Researcher: The site on nicotinamide-nucleotide amidase from Pseudomonadota mixes aromatic and aliphatic side chains with charged groups and backbone that can hydrogen-bond. How does a helical minibinder cover the greasy parts while satisfying the polar ones?

The target sequence is: MELQQRLSEQVGELLLARQQVLVTAESCTGGGVAAAVTDIAGSSAWFDRAFVTYSNEAKQEMIGVRAETLAEHGAVSEPVVIEMAQGALAHSNGTIAVSISGIAGPGGGSEEKPVGMVCFAWADKQGWQQVETQFFAGDRQTVRQLAVQHALAGVANHLSVS

The 81-residue starting binder is: EELTAEEVLELMQEVAESDDEDMMEQMAELNEAFIEAMLESRLSRREKRRIERAYRRIMLKFQRKVRRRERRERRRRRRRQ

Modeller: Binder helix 2 lies against target L146, Q149 and H150, while helix 3 follows the target strand around F135. All structures and binding outcomes here are computed predictions, not measurements.

Researcher: What would you anticipate from a trial of E52N with Q63F?

Modeller: A large improvement in predicted binding. Binder N52 removes a negative charge near target E132. Binder Q63 touches target P114 and hydrogen-bonds to the F136 backbone, whereas F63 rests against target F135 and F136. Less repulsion and aromatic packing may both help. This becomes the incumbent, the best design so far, which each trial builds on and is compared with.

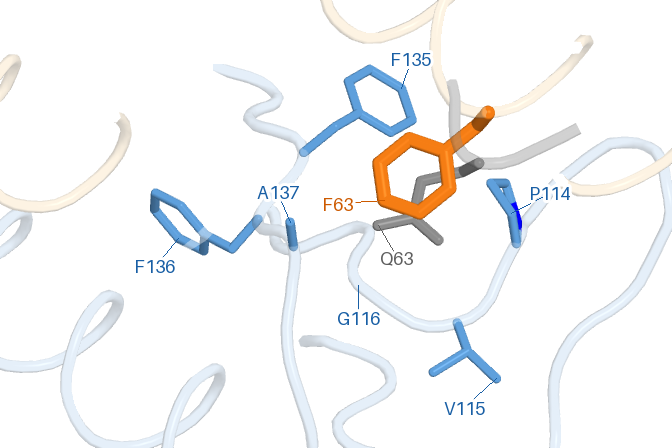
Q63F near target P114, F135 and F136, with the old side chain gray, the new one orange and target residues blue. The close-ups each come from a single predicted structure, whose polar contacts are dashed; the text goes by what most predictions agree on, which may be fewer bonds.

Researcher: If we make M24L, do we lose affinity?

Modeller: Yes, predicted affinity falls sharply, so M24 stays. From helix 2, methionine reaches target loop residues A137 and G138, while leucine only grazes target F135 and A137. Binder N31 also loses its hydrogen bond to the target A137 backbone. The longer, unbranched chain probably fits this loop better.

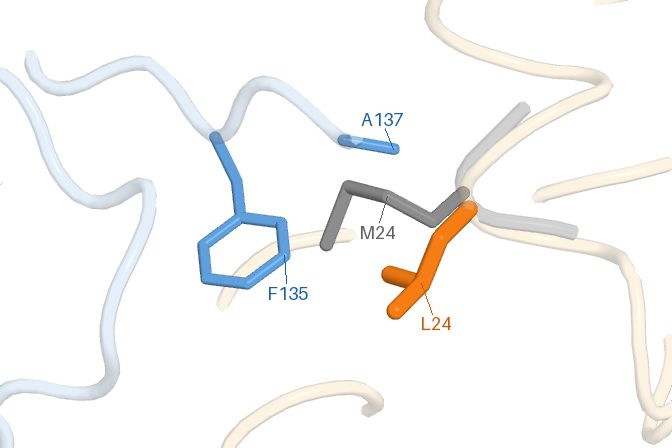
M24L near target F135 and A137, with the old binder overlaid on the new pose.

Researcher: How would L39R with L60V change the interaction?

Modeller: They are predicted to weaken it, and neither is kept. Binder residue 39 leaves target L7 for A153 and N157, residue 60 still touches target F135, and the pose shifts. A charge may suit that nonpolar patch poorly, but the substitutions are not separated.

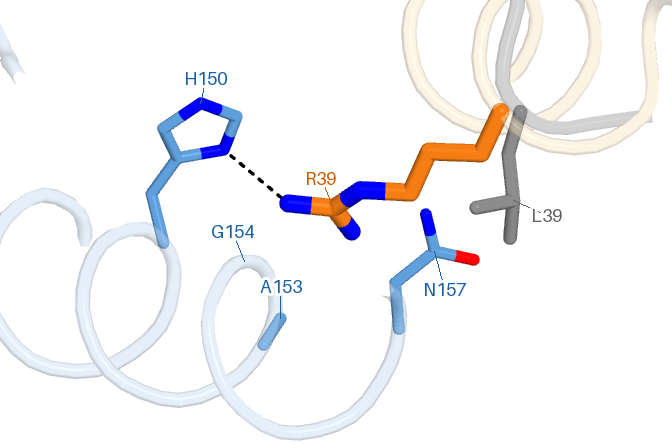
L39R near target A153 and N157, with the old binder overlaid on the new pose.

Researcher: Give me a call on I35L with F62W: keep, cut, or indifferent?

Modeller: Cut; modelled binding worsens greatly. Binder I35 spans target L146, Q149 and H150, but leucine retains only Q149. On helix 3, W62 settles against target A137, which F62 only brushes, while binder M24 and A28 lose that contact. Either change could be responsible.

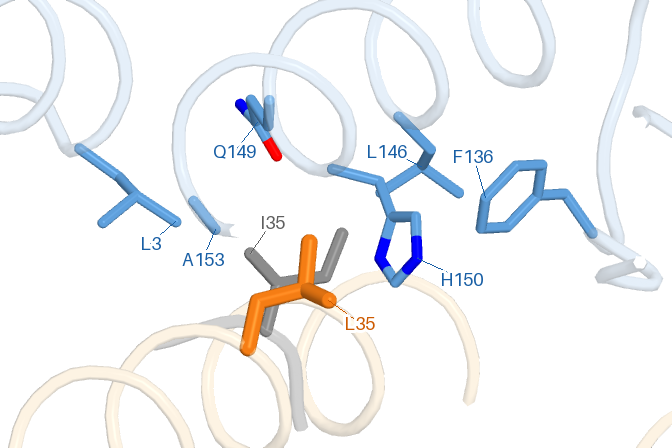
I35L near target L146, Q149 and H150.

Researcher: True or false: E36D with R67K changes binding very little.

Modeller: False; predicted binding deteriorates badly, and the incumbent stands. Binder D36 preserves the contact with target L3 and the salt bridge to R6. Binder K67 only skims target E111, which R67 lies against. Binder M24, A28 and N31 also lose contacts, so the damage may be indirect.

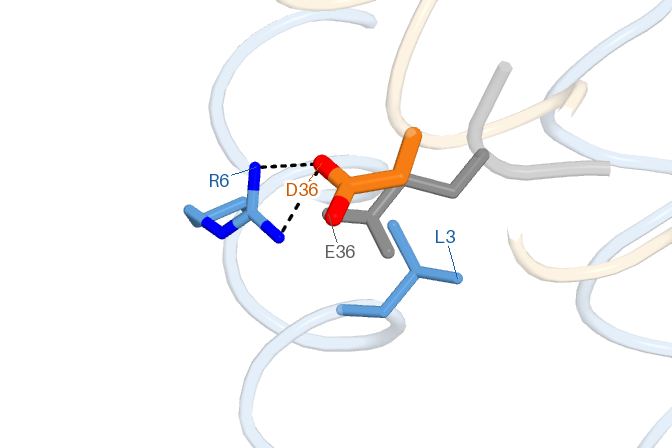
E36D near target L3 and R6.

Researcher: What would you expect from E32K?

Modeller: A steep predicted decline, so E32 stays. This helix 2 glutamate touches target L146 and hydrogen-bonds to Q149. Lysine keeps only the L146 contact, and binder N31 loses its bond to the target backbone. The position seems to need a hydrogen-bond acceptor, which lysine's side chain lacks.

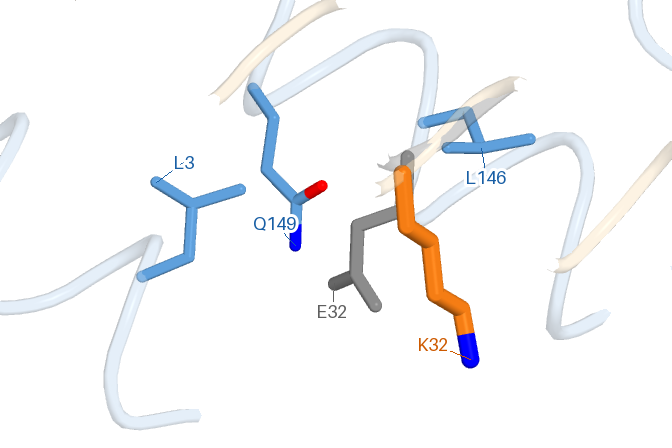
E32K near target L3, L146 and Q149.

Researcher: Do we lose affinity with N31Y and R56M?

Modeller: Yes, computed affinity drops a long way, and both are discarded. Binder Y31 still touches target F136 and L146, but bonds to H150 instead of the A137 backbone. Binder residue 56 moves from target F135 to T133. Binder I35 loses target L146 and Q149, perhaps displaced by the bulky tyrosine.

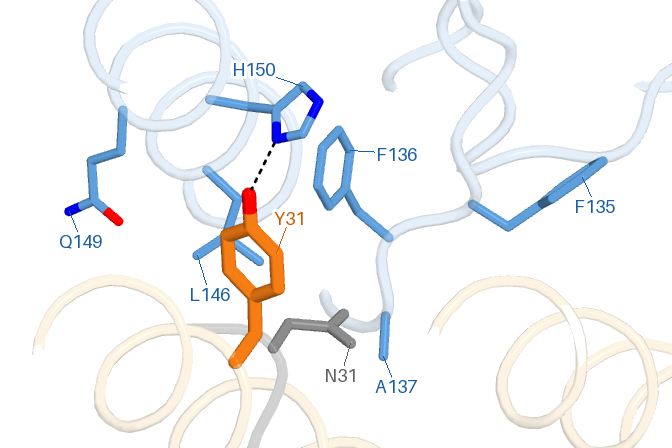
N31Y near target F136, A137, L146 and H150.

Researcher: What would E32R with I35H do to the interaction?

Modeller: They would weaken it greatly in the prediction, so neither carries forward. Binder R32 bonds to target T142 and Q145 instead of Q149. Binder H35 keeps target L146 but trades Q149 and H150 for F136. Losing the acceptor and putting a polar ring among greasy residues are both plausible costs.

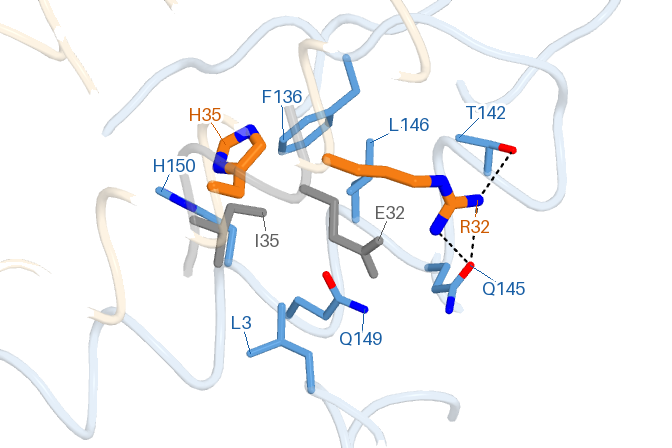
I35H and E32R near target F136, T142, Q145, L146 and Q149.

Researcher: Keep, cut, or indifferent on I35V with R56L?

Modeller: Cut; predicted binding is far worse. In the incumbent, I35 meets the target helix around Q149 and R56 meets target F135. The variant cannot be placed reliably, so there are no new contacts to explain the result.

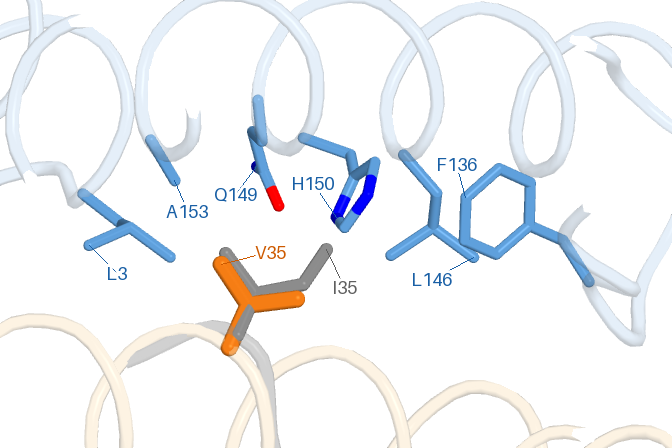
I35V near target L146, Q149 and H150, with the variant overlaid on the earlier pose.

Researcher: True or false: Q26K makes little difference against the incumbent.

Modeller: False; predicted binding improves, and K26 joins the incumbent. Neither side chain at this helix 2 position touches the target consistently. Elsewhere, binder M59 gains contact with target F136, and binder R45 loses a hydrogen bond to target H158. The contacts do not clearly explain the gain.

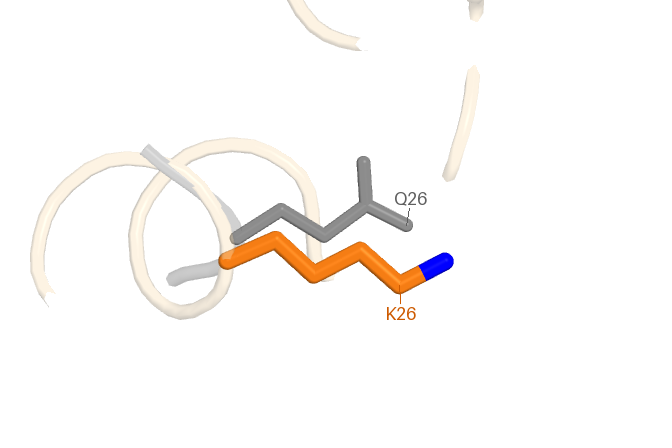
Q26K, with no target residue close enough to draw.

Researcher: What outcome would you anticipate for R56I with M59F?

Modeller: A large decline in modelled binding, so both are dropped. Binder I56 keeps target F135 but lacks the hydrogen bond that R56 now makes to the target T133 backbone. Binder F59, like methionine, covers target F135, F136 and A137. The lost bond or the rigid ring could be the cause.

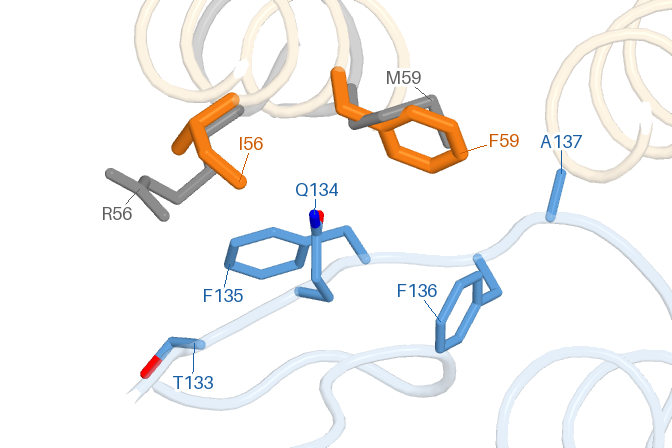
M59F and R56I near target T133, F135, F136 and A137.

Researcher: If we make I35W and N52G, does affinity suffer?

Modeller: Yes, predicted affinity falls heavily, leaving the incumbent unchanged. No dependable pose emerges. Tryptophan may be too large for the space I35 fills, and glycine cannot reproduce binder N52's side-chain chemistry at target Q134, where it hydrogen-bonds. Both explanations are conjecture.

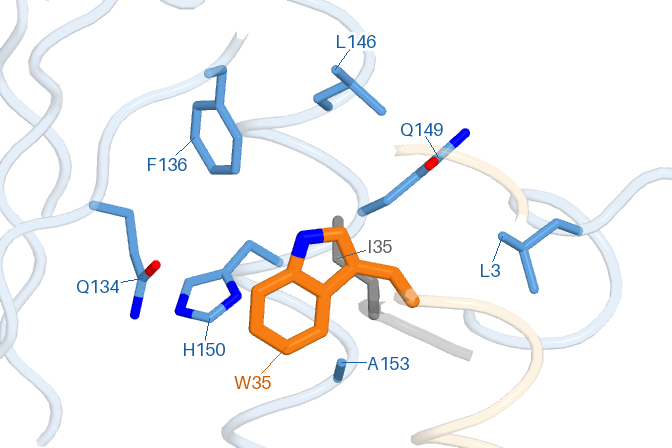
I35W near target F136, L146, Q149 and H150.

Researcher: How would A28T with F62L affect the interaction?

Modeller: They are expected to weaken it, so neither stays. Binder A28 sits against target A137 and binder F62 brushes it, but neither replacement holds a contact. Binder M24, M27 and N31 lose contacts too. Threonine may be too bulky for so close an approach, though its effect is not isolated.

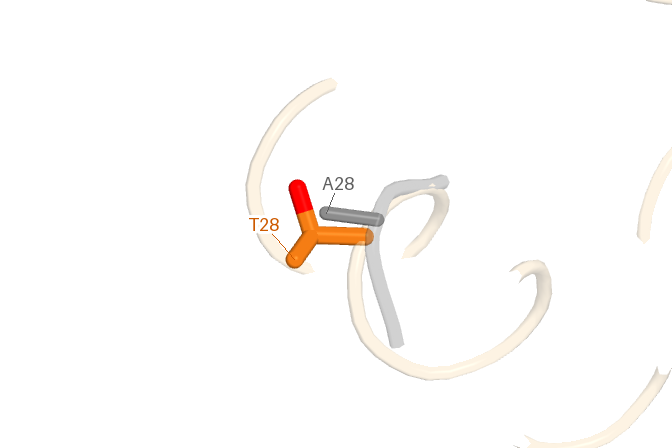
A28T, with the old binder overlaid on the new pose and no target residue close enough to draw.

Researcher: What is your call on L39V with I51A?

Modeller: Keep both; predicted binding improves. Binder V39 touches target L7 and A153 just as leucine does, and residue 51 on helix 3 has no lasting target contact either way. The contacts do not reveal which substitution helps, or why.

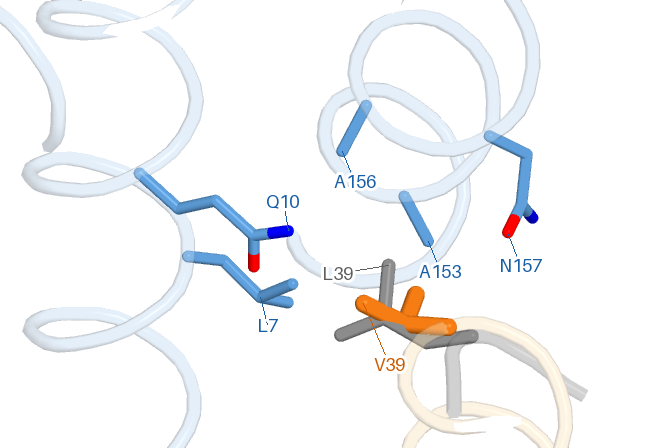
L39V near target L7, A153 and N157.

Researcher: True or false: R77G changes binding very little.

Modeller: True, as predicted binding is about level, and the incumbent keeps R77. Near the end of helix 3, neither residue engages the target, which probably explains the indifference.

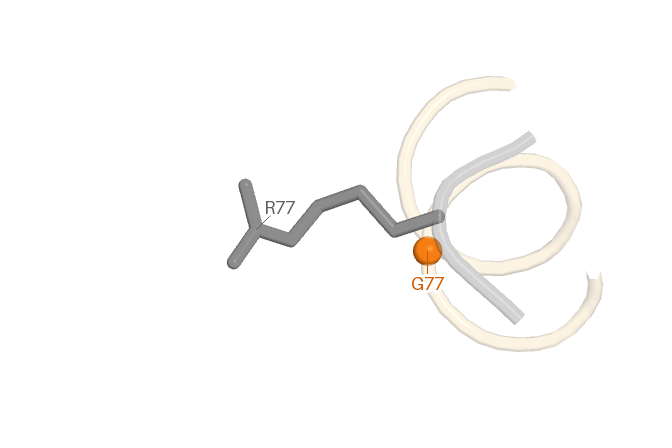
R77G, with no target residue close enough to draw.

Researcher: Which design comes out best overall?

Modeller: The one carrying Q26K, L39V, I51A, E52N and Q63F. It has a confidently modelled interface and is predicted to bind far better than the start.

Its sequence is: EELTAEEVLELMQEVAESDDEDMMEKMAELNEAFIEAMVESRLSRREKRRANRAYRRIMLKFFRKVRRRERRERRRRRRRQ

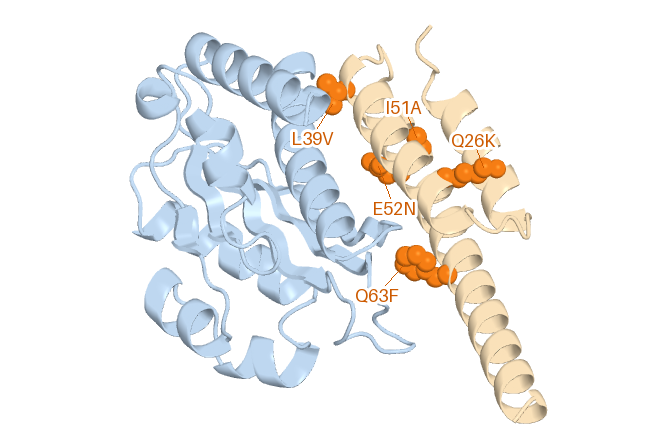
The final complex, with the target pale blue, the binder pale orange and side chains that differ from the start as orange spheres.

Researcher: What does this target want from a binder?

Modeller: On binder helix 2, the predictions favor flexible M24 and small A28 against target A137, I35 against target L146, Q149 and H150, and a compact nonpolar residue 39 by target L7. Among these sit polar links: N31 to the target A137 backbone, E32 to target Q149 and E36 to target R6.

On helix 3, they favor Y55, R56, M59, L60 and aromatic F63 around target F135, with neutral N52 bonding to target Q134.

They most directly disfavor leucine at binder position 24 and lysine at 32. They also argue against replacing I35 or R56, enlarging A28 or N31, and putting arginine at 39, although that evidence comes only from paired substitutions.